Researcher: A phenylalanine lying among helices, with alanines and threonines close by, marks this site on the phage tail assembly chaperone protein (TAC) from Eubacteriales.

The target sequence is: MNKTFQWNGEKFYFSALEAETTRKFIPEATKTAKALEDYEKDVVGVGNLLSADDIIAECKIIDAFLDTILGEGAVEKMFKGYDLGERVAATQKLTHLNNAQVKEYGETASKGLFA

The starting nanobody is: ELQLVESGGGLVQAGGSLTVSCAASGFTFDYSAIGWSRQAPGKERELVAAIIFMGLLIYADTVKGRFTISRDNAKNTLYLQMNSLKPEDTAMYYCAKRTTSGNRLYDYWGQGTQVTVSG

Predicted starting complex, target first:
Amino acid sequence: MNKTFQWNGEKFYFSALEAETTRKFIPEATKTAKALEDYEKDVVGVGNLLSADDIIAECKIIDAFLDTILGEGAVEKMFKGYDLGERVAATQKLTHLNNAQVKEYGETASKGLFA
Amino acid sequence: ELQLVESGGGLVQAGGSLTVSCAASGFTFDYSAIGWSRQAPGKERELVAAIIFMGLLIYADTVKGRFTISRDNAKNTLYLQMNSLKPEDTAMYYCAKRTTSGNRLYDYWGQGTQVTVSG
């Protein structure tokens, strides 16, 4: 089992089967997704392009998720500027690693989803 | 405009396999959940599997290890591969997409596709 997340040459311990990670990952991902959706709807406006300030704001929302999961200071090591596409790609890589380690999650952590 | 159209349901023997598909349109970049729920007669709708956030996979305990959710972004299609099917998997299977507006959550639903497992 690969327990190493890597981005831009930086390595972080990540184990989806540890209790702390299991307790945090889905709730924090759900909260982050909601924050991004709310920002786009409430600040950007549906159908509008992201400004430079909007890109920075969404990067910061994703950064909070990544620092929570990988440890404080992870984002500072991973990224050198505010590139939203890079944050999305790094987060996708992390979710793929999580999926590979656990294979599946129970519905308890996503209670009420599509009910 | 978001549209969800399921297909691929049918009759299959217990222990068999089936793939259902959901043709989706109206979004390209998406942070919110998309997935499959099912409803058997006389029962509440329940989550089967979902892709949330930026690729995180969620499965109901009852389908873990047997079902696989996947998404083909080039075809805008969501799939549910169902293996080792059991009679209790018999249900109408719905594709759904969740979105938020302010503090409210709401879901778009497809019409459903029937899966019937006999034997």
């Amino acid at each position: 089992m690969n327990k190493t997340f890597q981005w831009n040459g930086e390595k972080f311990y990540f184990s989806a089967l540890e209790a702390e990670t299991t307790r945090k990952f889905i709730p924090e991902a759900t909260k982050t997704a909601k924050a991004l959706e709310d920002y786009e709807k409430d600040v950007v406006g549906v159908g509008n392009l992201l400004s430079a300030d909007d890109i920075i704001a969404e990067c910061k929302i994703i950064d909070a998720f990544l620092d929570t999961i990988l440890g404080e200071g992870a984002v500072e090591k991973m990224f050198k500027g505010y590139d939203l596409g890079e944050r999305v790609a790094a987060t996708q890589k992390l979710t793929h690693l999580n999926n590979a380690q656990v294979k599946e999650y129970g519905e308890t952590a996503s209670k009420g989803l599509f009910a | 405009e978001l549209q969800l159209v399921e297909s691929g349901g049918g009759l299959v023997q217990a222990g068999g396999s089936l793939t259902v598909s959901c043709a989706a349109s109206g979004f390209t970049f998406d942070y919110s959940a998309i997935g499959w729920s099912r409803q058997a007669p006389g029962k509440e709708r329940e989550l089967v599997a979902a892709i949330i956030f930026m690729g995180l996979l969620i499965y109901a305990d009852t389908v873990k290890g047997r079902f696989t959710i996947s998404r083909d972004n080039a075809k805008n299609t969501l799939y549910l591969q169902m293996n080792s099917l059991k009679p209790e998997d018999t249900a109408m299977y719905y594709c759904a997409k969740r979105t938020t507006s302010g503090n409210r959550l709401y879901d778009y639903w497809g019409q459903g596709t029937q899966v019937t497992v006999s034997g």

How do they meet?

Modeller: Numbering runs sequentially along each chain. The binder's CDR2 lies against the helices, with F53 reaching that phenylalanine, target F65. CDR1 meets target glutamates E37, E40 and E58, while framework and CDR3 residues surround target F114 near the C-terminus. These structures and all the outcomes, however believable, are computed rather than measured.

Researcher: Binder A96 and D107 both rest against target F114. What does A96->L + D107->M do?

Modeller: It is predicted to be severely damaging, and no reliable pose emerges. Larger side chains may crowd F114, though neither substitution can be blamed alone.

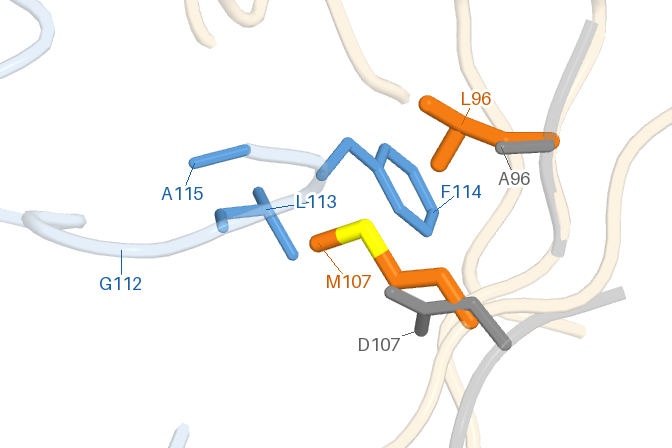
A96->L + D107->M laid onto the earlier pose near target L113 and F114, with old side chains gray, new ones orange and target residues blue. Dashes in these pictures mark polar contacts in a single prediction; only those that persist from model to model count as bonds in the text.

Researcher: And Y31->L + L57->H? Binder Y31 touches target L36 and E40 and hydrogen-bonds to E58; binder L57 lies against target N99 and bonds to it through the backbone.

Modeller: This variant underperforms badly in silico and has no dependable placement. Leucine lacks tyrosine's ring and hydroxyl, a plausible cost, but the histidine could also contribute.

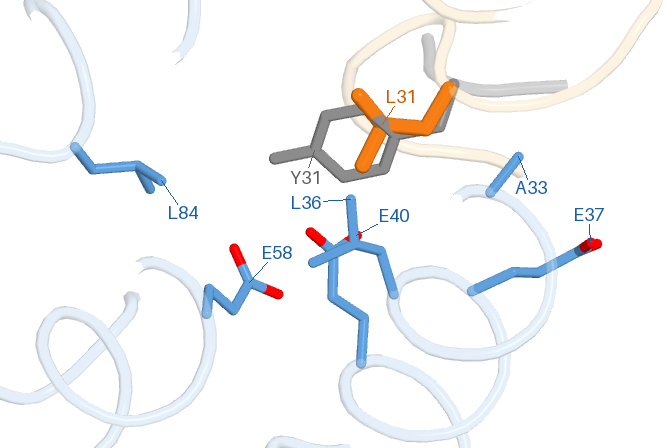
Y31->L beside target L36, E40 and E58.

Researcher: What about R98->L + S101->W? Binder R98 contacts target F114, while S101 has no lasting partner.

Modeller: The pair is predicted to be tolerated without gain, so the starting design remains the current lead. The pose changes: L98 has no stable contact, while W101 meets target A33, L36, E37 and V88, with hydrogen bonds to E37 and E40. The binder seems to trade one arrangement for a comparable one.

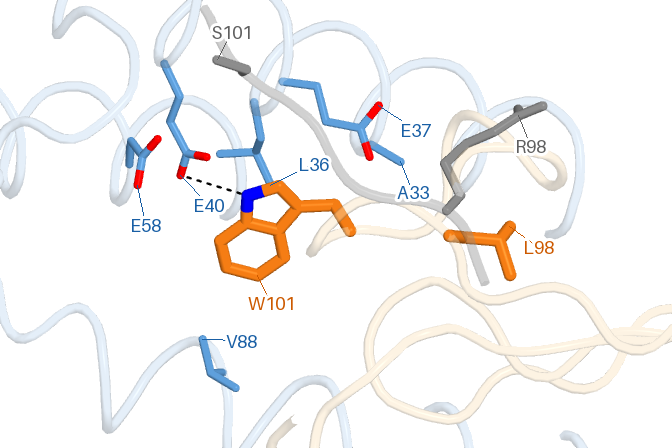
R98->L + S101->W, with the old binder laid onto the new pose near target L36, E37 and E40.

Researcher: Binder S32 touches target E37 and makes a backbone hydrogen bond to it, and T100 grazes target E37 and K41. How does S32->N + T100->R fare?

Modeller: It is about level by the score and is not kept. N32 bonds to target E37, and R100 gains a salt bridge to D38 and a backbone bond to K41. However, R100 approaches the like-charged target K34, and binder Y31 loses its bond to E58, so gains and costs may cancel.

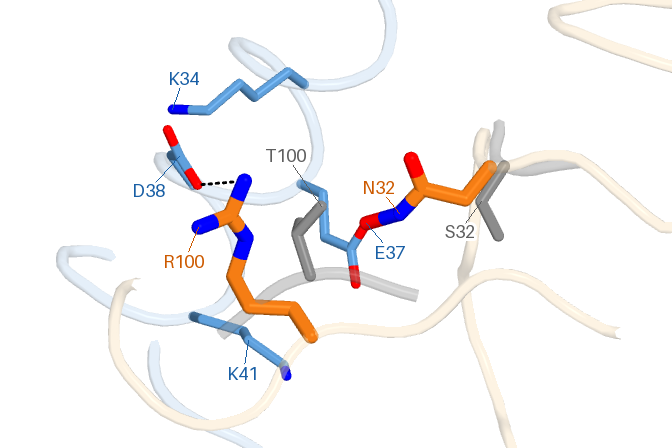
S32->N + T100->R with target K34, E37, D38 and K41.

Researcher: Binder I58 leans on target I26. What happens with I58->P?

Modeller: The predicted effect is strongly negative, leaving the pose uncertain. Proline restricts the backbone and removes its amide hydrogen, which could distort this end of CDR2.

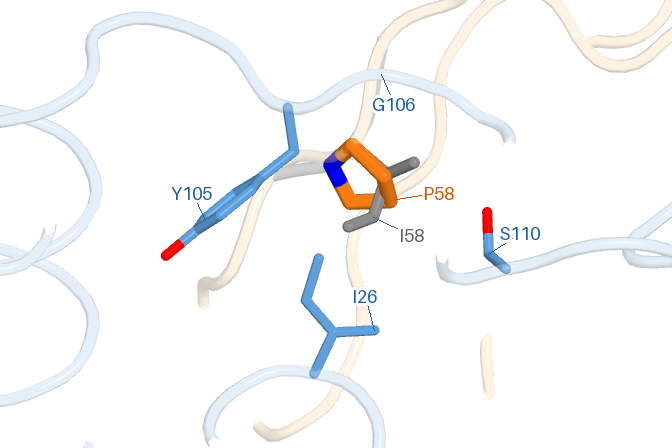
I58->P laid onto the earlier pose near target I26 and S110.

Researcher: And I34->L, where the binder's isoleucine only brushes target F114?

Modeller: It is inferior by the score, with no trustworthy pose. So faint a contact does not explain that; the side chain's shape may matter within the nanobody itself.

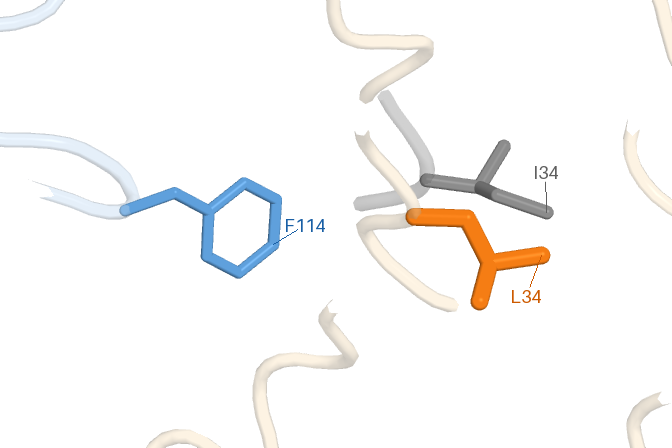
I34->L near target F114.

Researcher: Binder F53 sits among target A29, T32, A33, F65 and T91. What does F53->L give?

Modeller: It underperforms the current lead by a wide margin in silico, and its placement is unresolved. In these surroundings, the smaller side chain may supply too little packing to hold the loop.

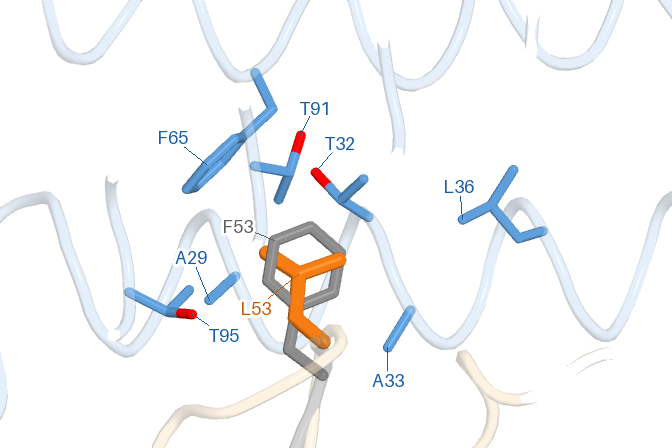
F53->L among target A29, T32, A33, F65 and T91.

Researcher: How about D30->R + S32->A? Binder D30 has no regular partner, and S32 has its packing and backbone bond with target E37.

Modeller: This is superior by the score and becomes the current lead, carrying both substitutions forward. R30 forms a salt bridge with target E40, while A32 makes no persistent contact. Binder T28 gains a hydrogen bond to E40, and binder K97 a salt bridge to E37. Binder I58 shifts from target I26 to S110, and binder A33 loosens from F114. Swapping negative for positive charge beside glutamates probably helps, although the two substitutions are not separated.

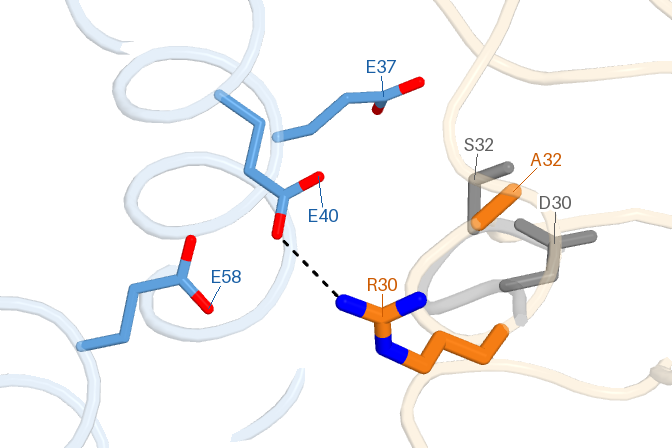
D30->R + S32->A facing target E37, E40 and E58.

Researcher: From there, what of Y31->V + G55->Y? Binder Y31 still meets target L36, E40 and E58, and G55 has a backbone bond to target N99.

Modeller: The pair is predicted to be highly damaging, and no convincing complex forms. Valine may be too short to replace tyrosine, and a ring may not fit where glycine sits.

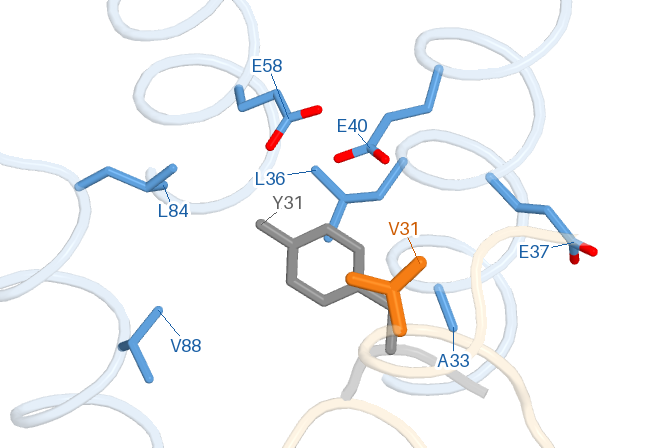
Y31->V beside target L36, E40 and E58.

Researcher: Consider M54->F + A96->I. Binder M54 nestles against target I62, V88 and T91, with a backbone bond to T95, and A96 touches target F114.

Modeller: It is far inferior by the score. F54 keeps those contacts and adds target L36 and Q92, but I96 comes away from F114, as do binder S37 and R98. Binder I58 also leaves target S110. Extra bulk at either position might shift the binder despite the richer local packing.

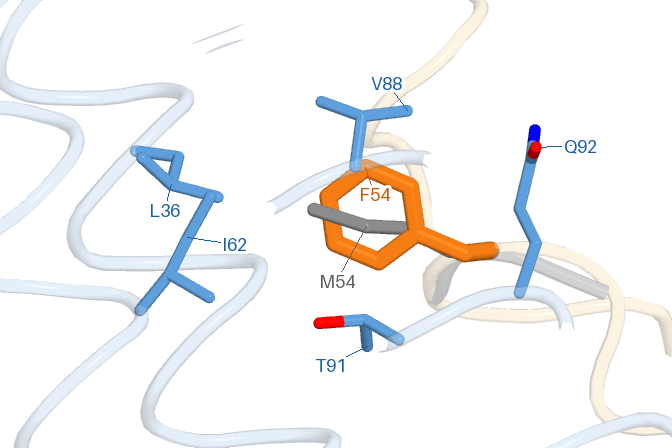
M54->F among target L36, I62, V88, T91 and Q92.

Researcher: And G55->T + A96->M, at the binder positions that meet target N99 and F114, respectively?

Modeller: The predicted effect is negative. T55 keeps the N99 bond and adds one to target T95, but binder M54 loses its own T95 bond and its I62 contact while gaining Q92. Binder M96 and S37 lose hold of F114. The new bond may come at its neighbour's expense, though either substitution could be responsible.

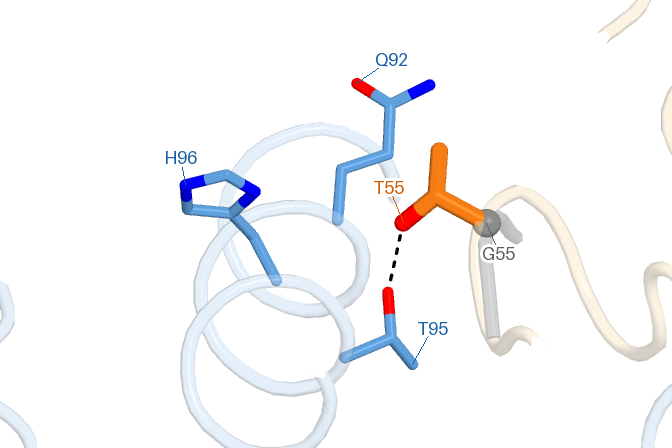
G55->T near target Q92, T95 and H96.

Researcher: What about Y31->W + F53->H? The binder's tyrosine bonds to target E58, and its phenylalanine occupies the pocket at target F65.

Modeller: This variant underperforms heavily in silico, without a settled pose. Tryptophan cannot reproduce the hydroxyl's geometry, and histidine brings polarity into a largely nonpolar pocket; either might account for it.

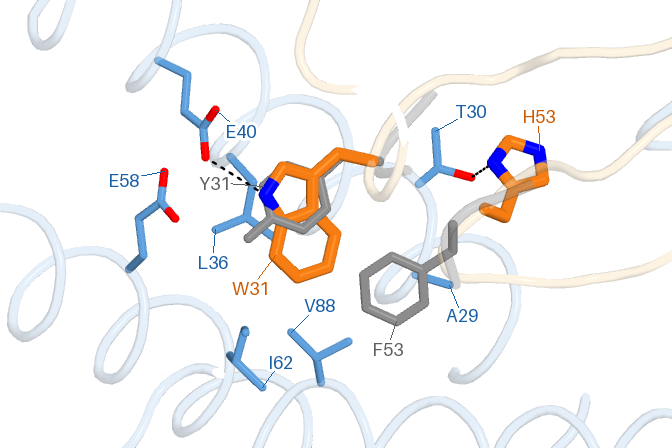
Y31->W + F53->H with target A29, L36, E40, E58 and I62.

Researcher: Binder R30 pairs with target E40, while I52 only skims target I26, T30 and L113. How does R30->Y + I52->S compare?

Modeller: It is much inferior by the score and cannot be placed reliably. Tyrosine forfeits the charge needed for the salt bridge, and serine may leave CDR2 less well supported.

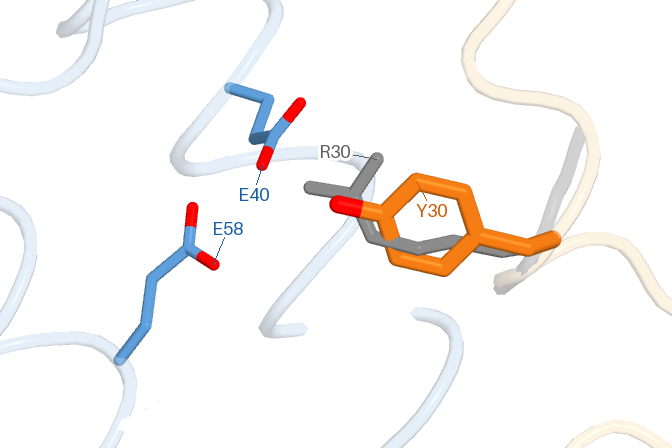
R30->Y laid onto the earlier pose beside target E40 and E58.

Researcher: And F53->V + Y59->F? Binder F53 fills the pocket at target F65, and Y59 lightly touches target T108.

Modeller: The predicted effect is sharply negative, with no clear pose. Valine may be too short for the pocket, though a cost from the lost tyrosine hydroxyl cannot be excluded.

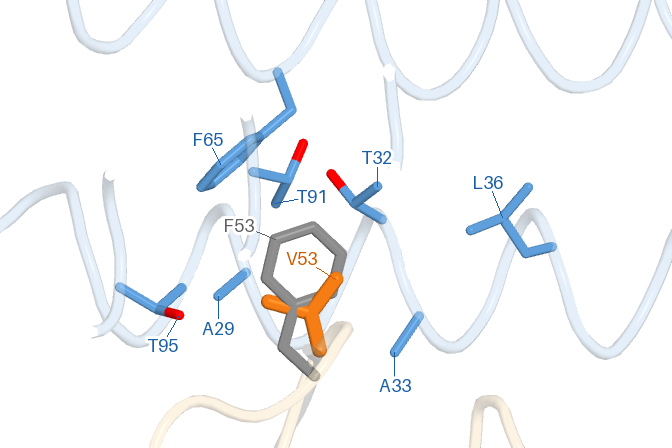
F53->V among target A29, T32, F65 and T91.

Researcher: What does A33->I + F53->L do? Binder A33 now just grazes target F114, and F53 contacts target A29, T32, A33, F65 and T91.

Modeller: It outperforms the current lead in silico, and both substitutions are kept. L53 retains all those pocket contacts, while I33 presses against target T30, A33 and F114. Binder I52 gains packing with target A29, and binder Y31 with E58. Since F53->L alone is damaging in the starting design, context matters: I33 plausibly supplies bulk that leucine gives up, although R30 and A32 are now present too.

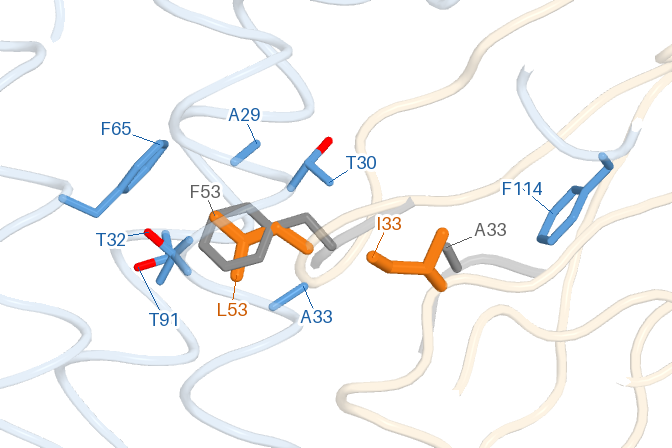
A33->I + F53->L with target A29, T30, A33, F65 and F114.

Researcher: Binder S101 has no consistent target contact. What about S101->D?

Modeller: The predicted effect is neutral, and serine stays. The aspartate only brushes target K41, probably too loosely for the opposite charges to help.

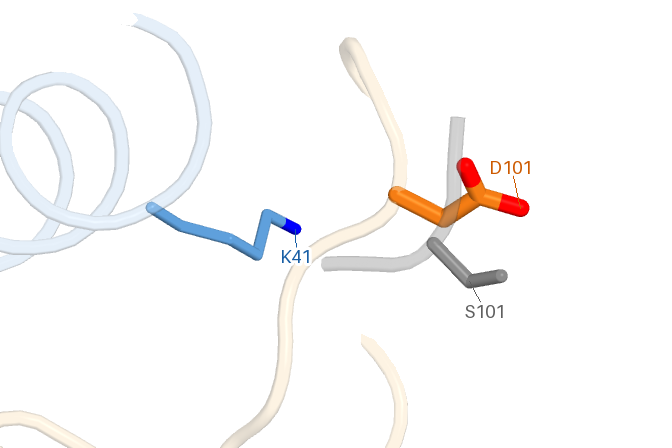
S101->D near target K41.

Researcher: And G26->W + M54->V? Binder G26 scarcely reaches target V46, while M54 contacts target I62, V88 and T91 and bonds to T95.

Modeller: This is predicted to be very damaging. W26 lies against target K41, and binder T28 loses its bond to E40. V54 keeps V88 and T91 but misses I62, and it now touches and bonds to target Q92 in place of T95. Methionine's reach may matter, though replacing the glycine could also disturb CDR1.

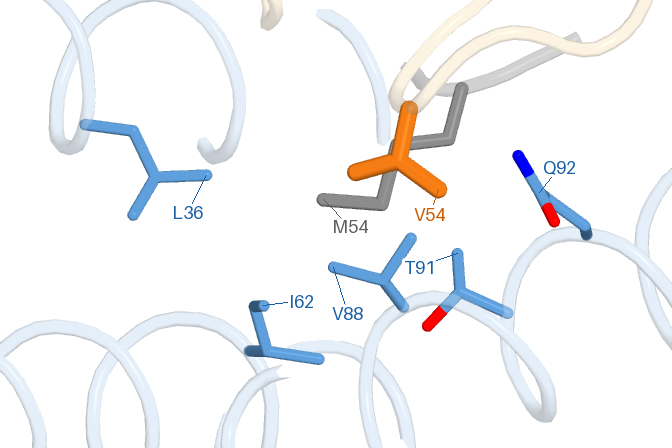
M54->V among target I62, V88, T91 and Q92.

Researcher: Binder R98 rests on target F114. How does R98->F fare?

Modeller: It is predicted to be advantageous and joins the current lead. F98 has no stable target contact, and binder S37, A50 and A96 also lose theirs with F114. The contacts do not explain the gain; an effect on CDR3's own shape is one possibility.

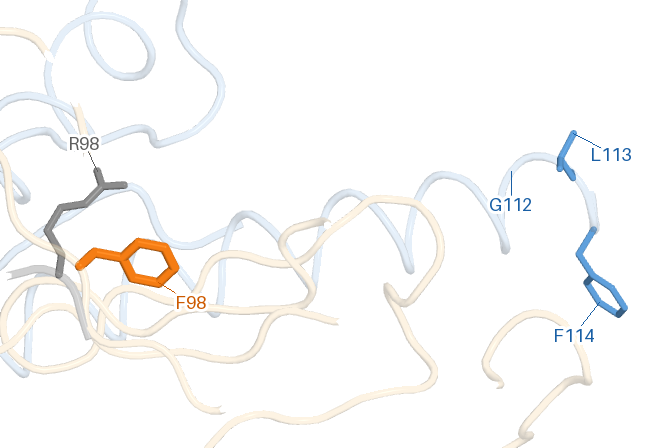
R98->F near target G112, L113 and F114.

Researcher: What of L53->F, with binder L53 sitting against target A29, T32, A33, F65 and T91?

Modeller: It is far inferior by the score, so leucine stays. Phenylalanine touches the same residues and adds target L36. It is preferred in the starting design, so the ring may fit less comfortably once I33 and the other substitutions are present.

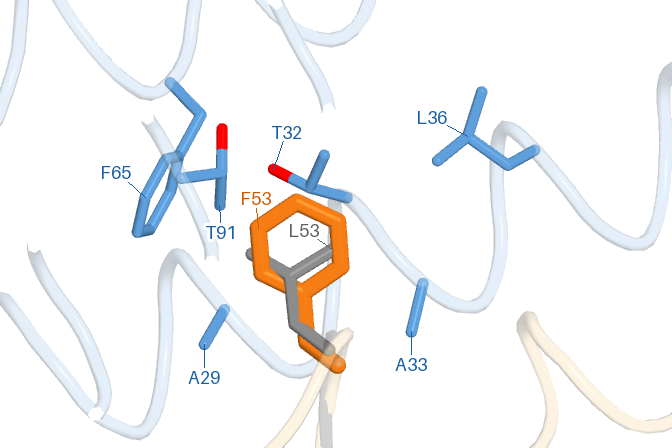
L53->F among target A29, A33, L36, F65 and T91.

Researcher: Which design comes out best overall?

Modeller: The one carrying D30->R + S32->A + A33->I + F53->L + R98->F. It greatly outperforms the start in silico, and its interface is predicted with confidence.

Its sequence is: ELQLVESGGGLVQAGGSLTVSCAASGFTFRYAIIGWSRQAPGKERELVAAIILMGLLIYADTVKGRFTISRDNAKNTLYLQMNSLKPEDTAMYYCAKFTTSGNRLYDYWGQGTQVTVSG

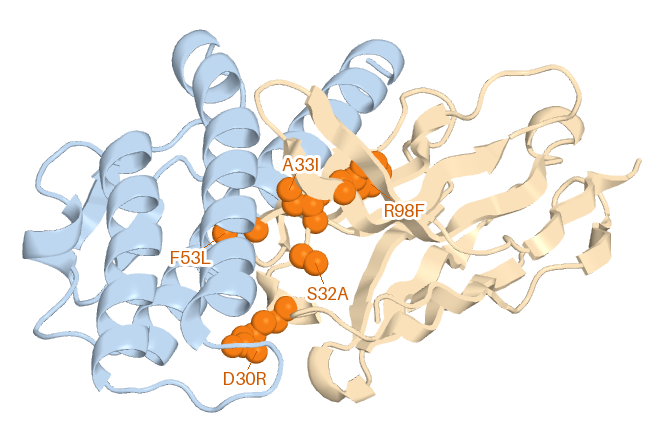
The whole final complex, with the target pale blue, the binder pale orange and side chains that differ from the start as orange spheres.

Researcher: So what does this target want from a binder?

Modeller: The predictions favor a nonpolar surface fitted closely to the helices. Binder L53 occupies the pocket at target F65, accompanied by I33 against target T30 and A33, and their sizes are best chosen together. The long, flexible binder M54 reaches target I62, V88 and T91, while binder L56 and I58 cover the patch around target I26. Backbone hydrogen bonds from binder M54, G55 and L57 fasten CDR2 to target T95 and N99.

At the acidic edge, they favor positive charges and a hydroxyl-bearing ring: binder R30 for target E40, K97 for E37, and Y31 for E58. Phenylalanine is preferred to arginine at binder position 98, and packing around target F114 appears dispensable in the final design.

They disfavor proline at binder position 58 and leucine at 34. Variants replacing binder Y31, M54, G55 or A96 all underperform too, though always with a second substitution, so those warnings are less certain. Added contacts alone are a poor guide here, since several larger side chains touch more of the target without improving predicted binding.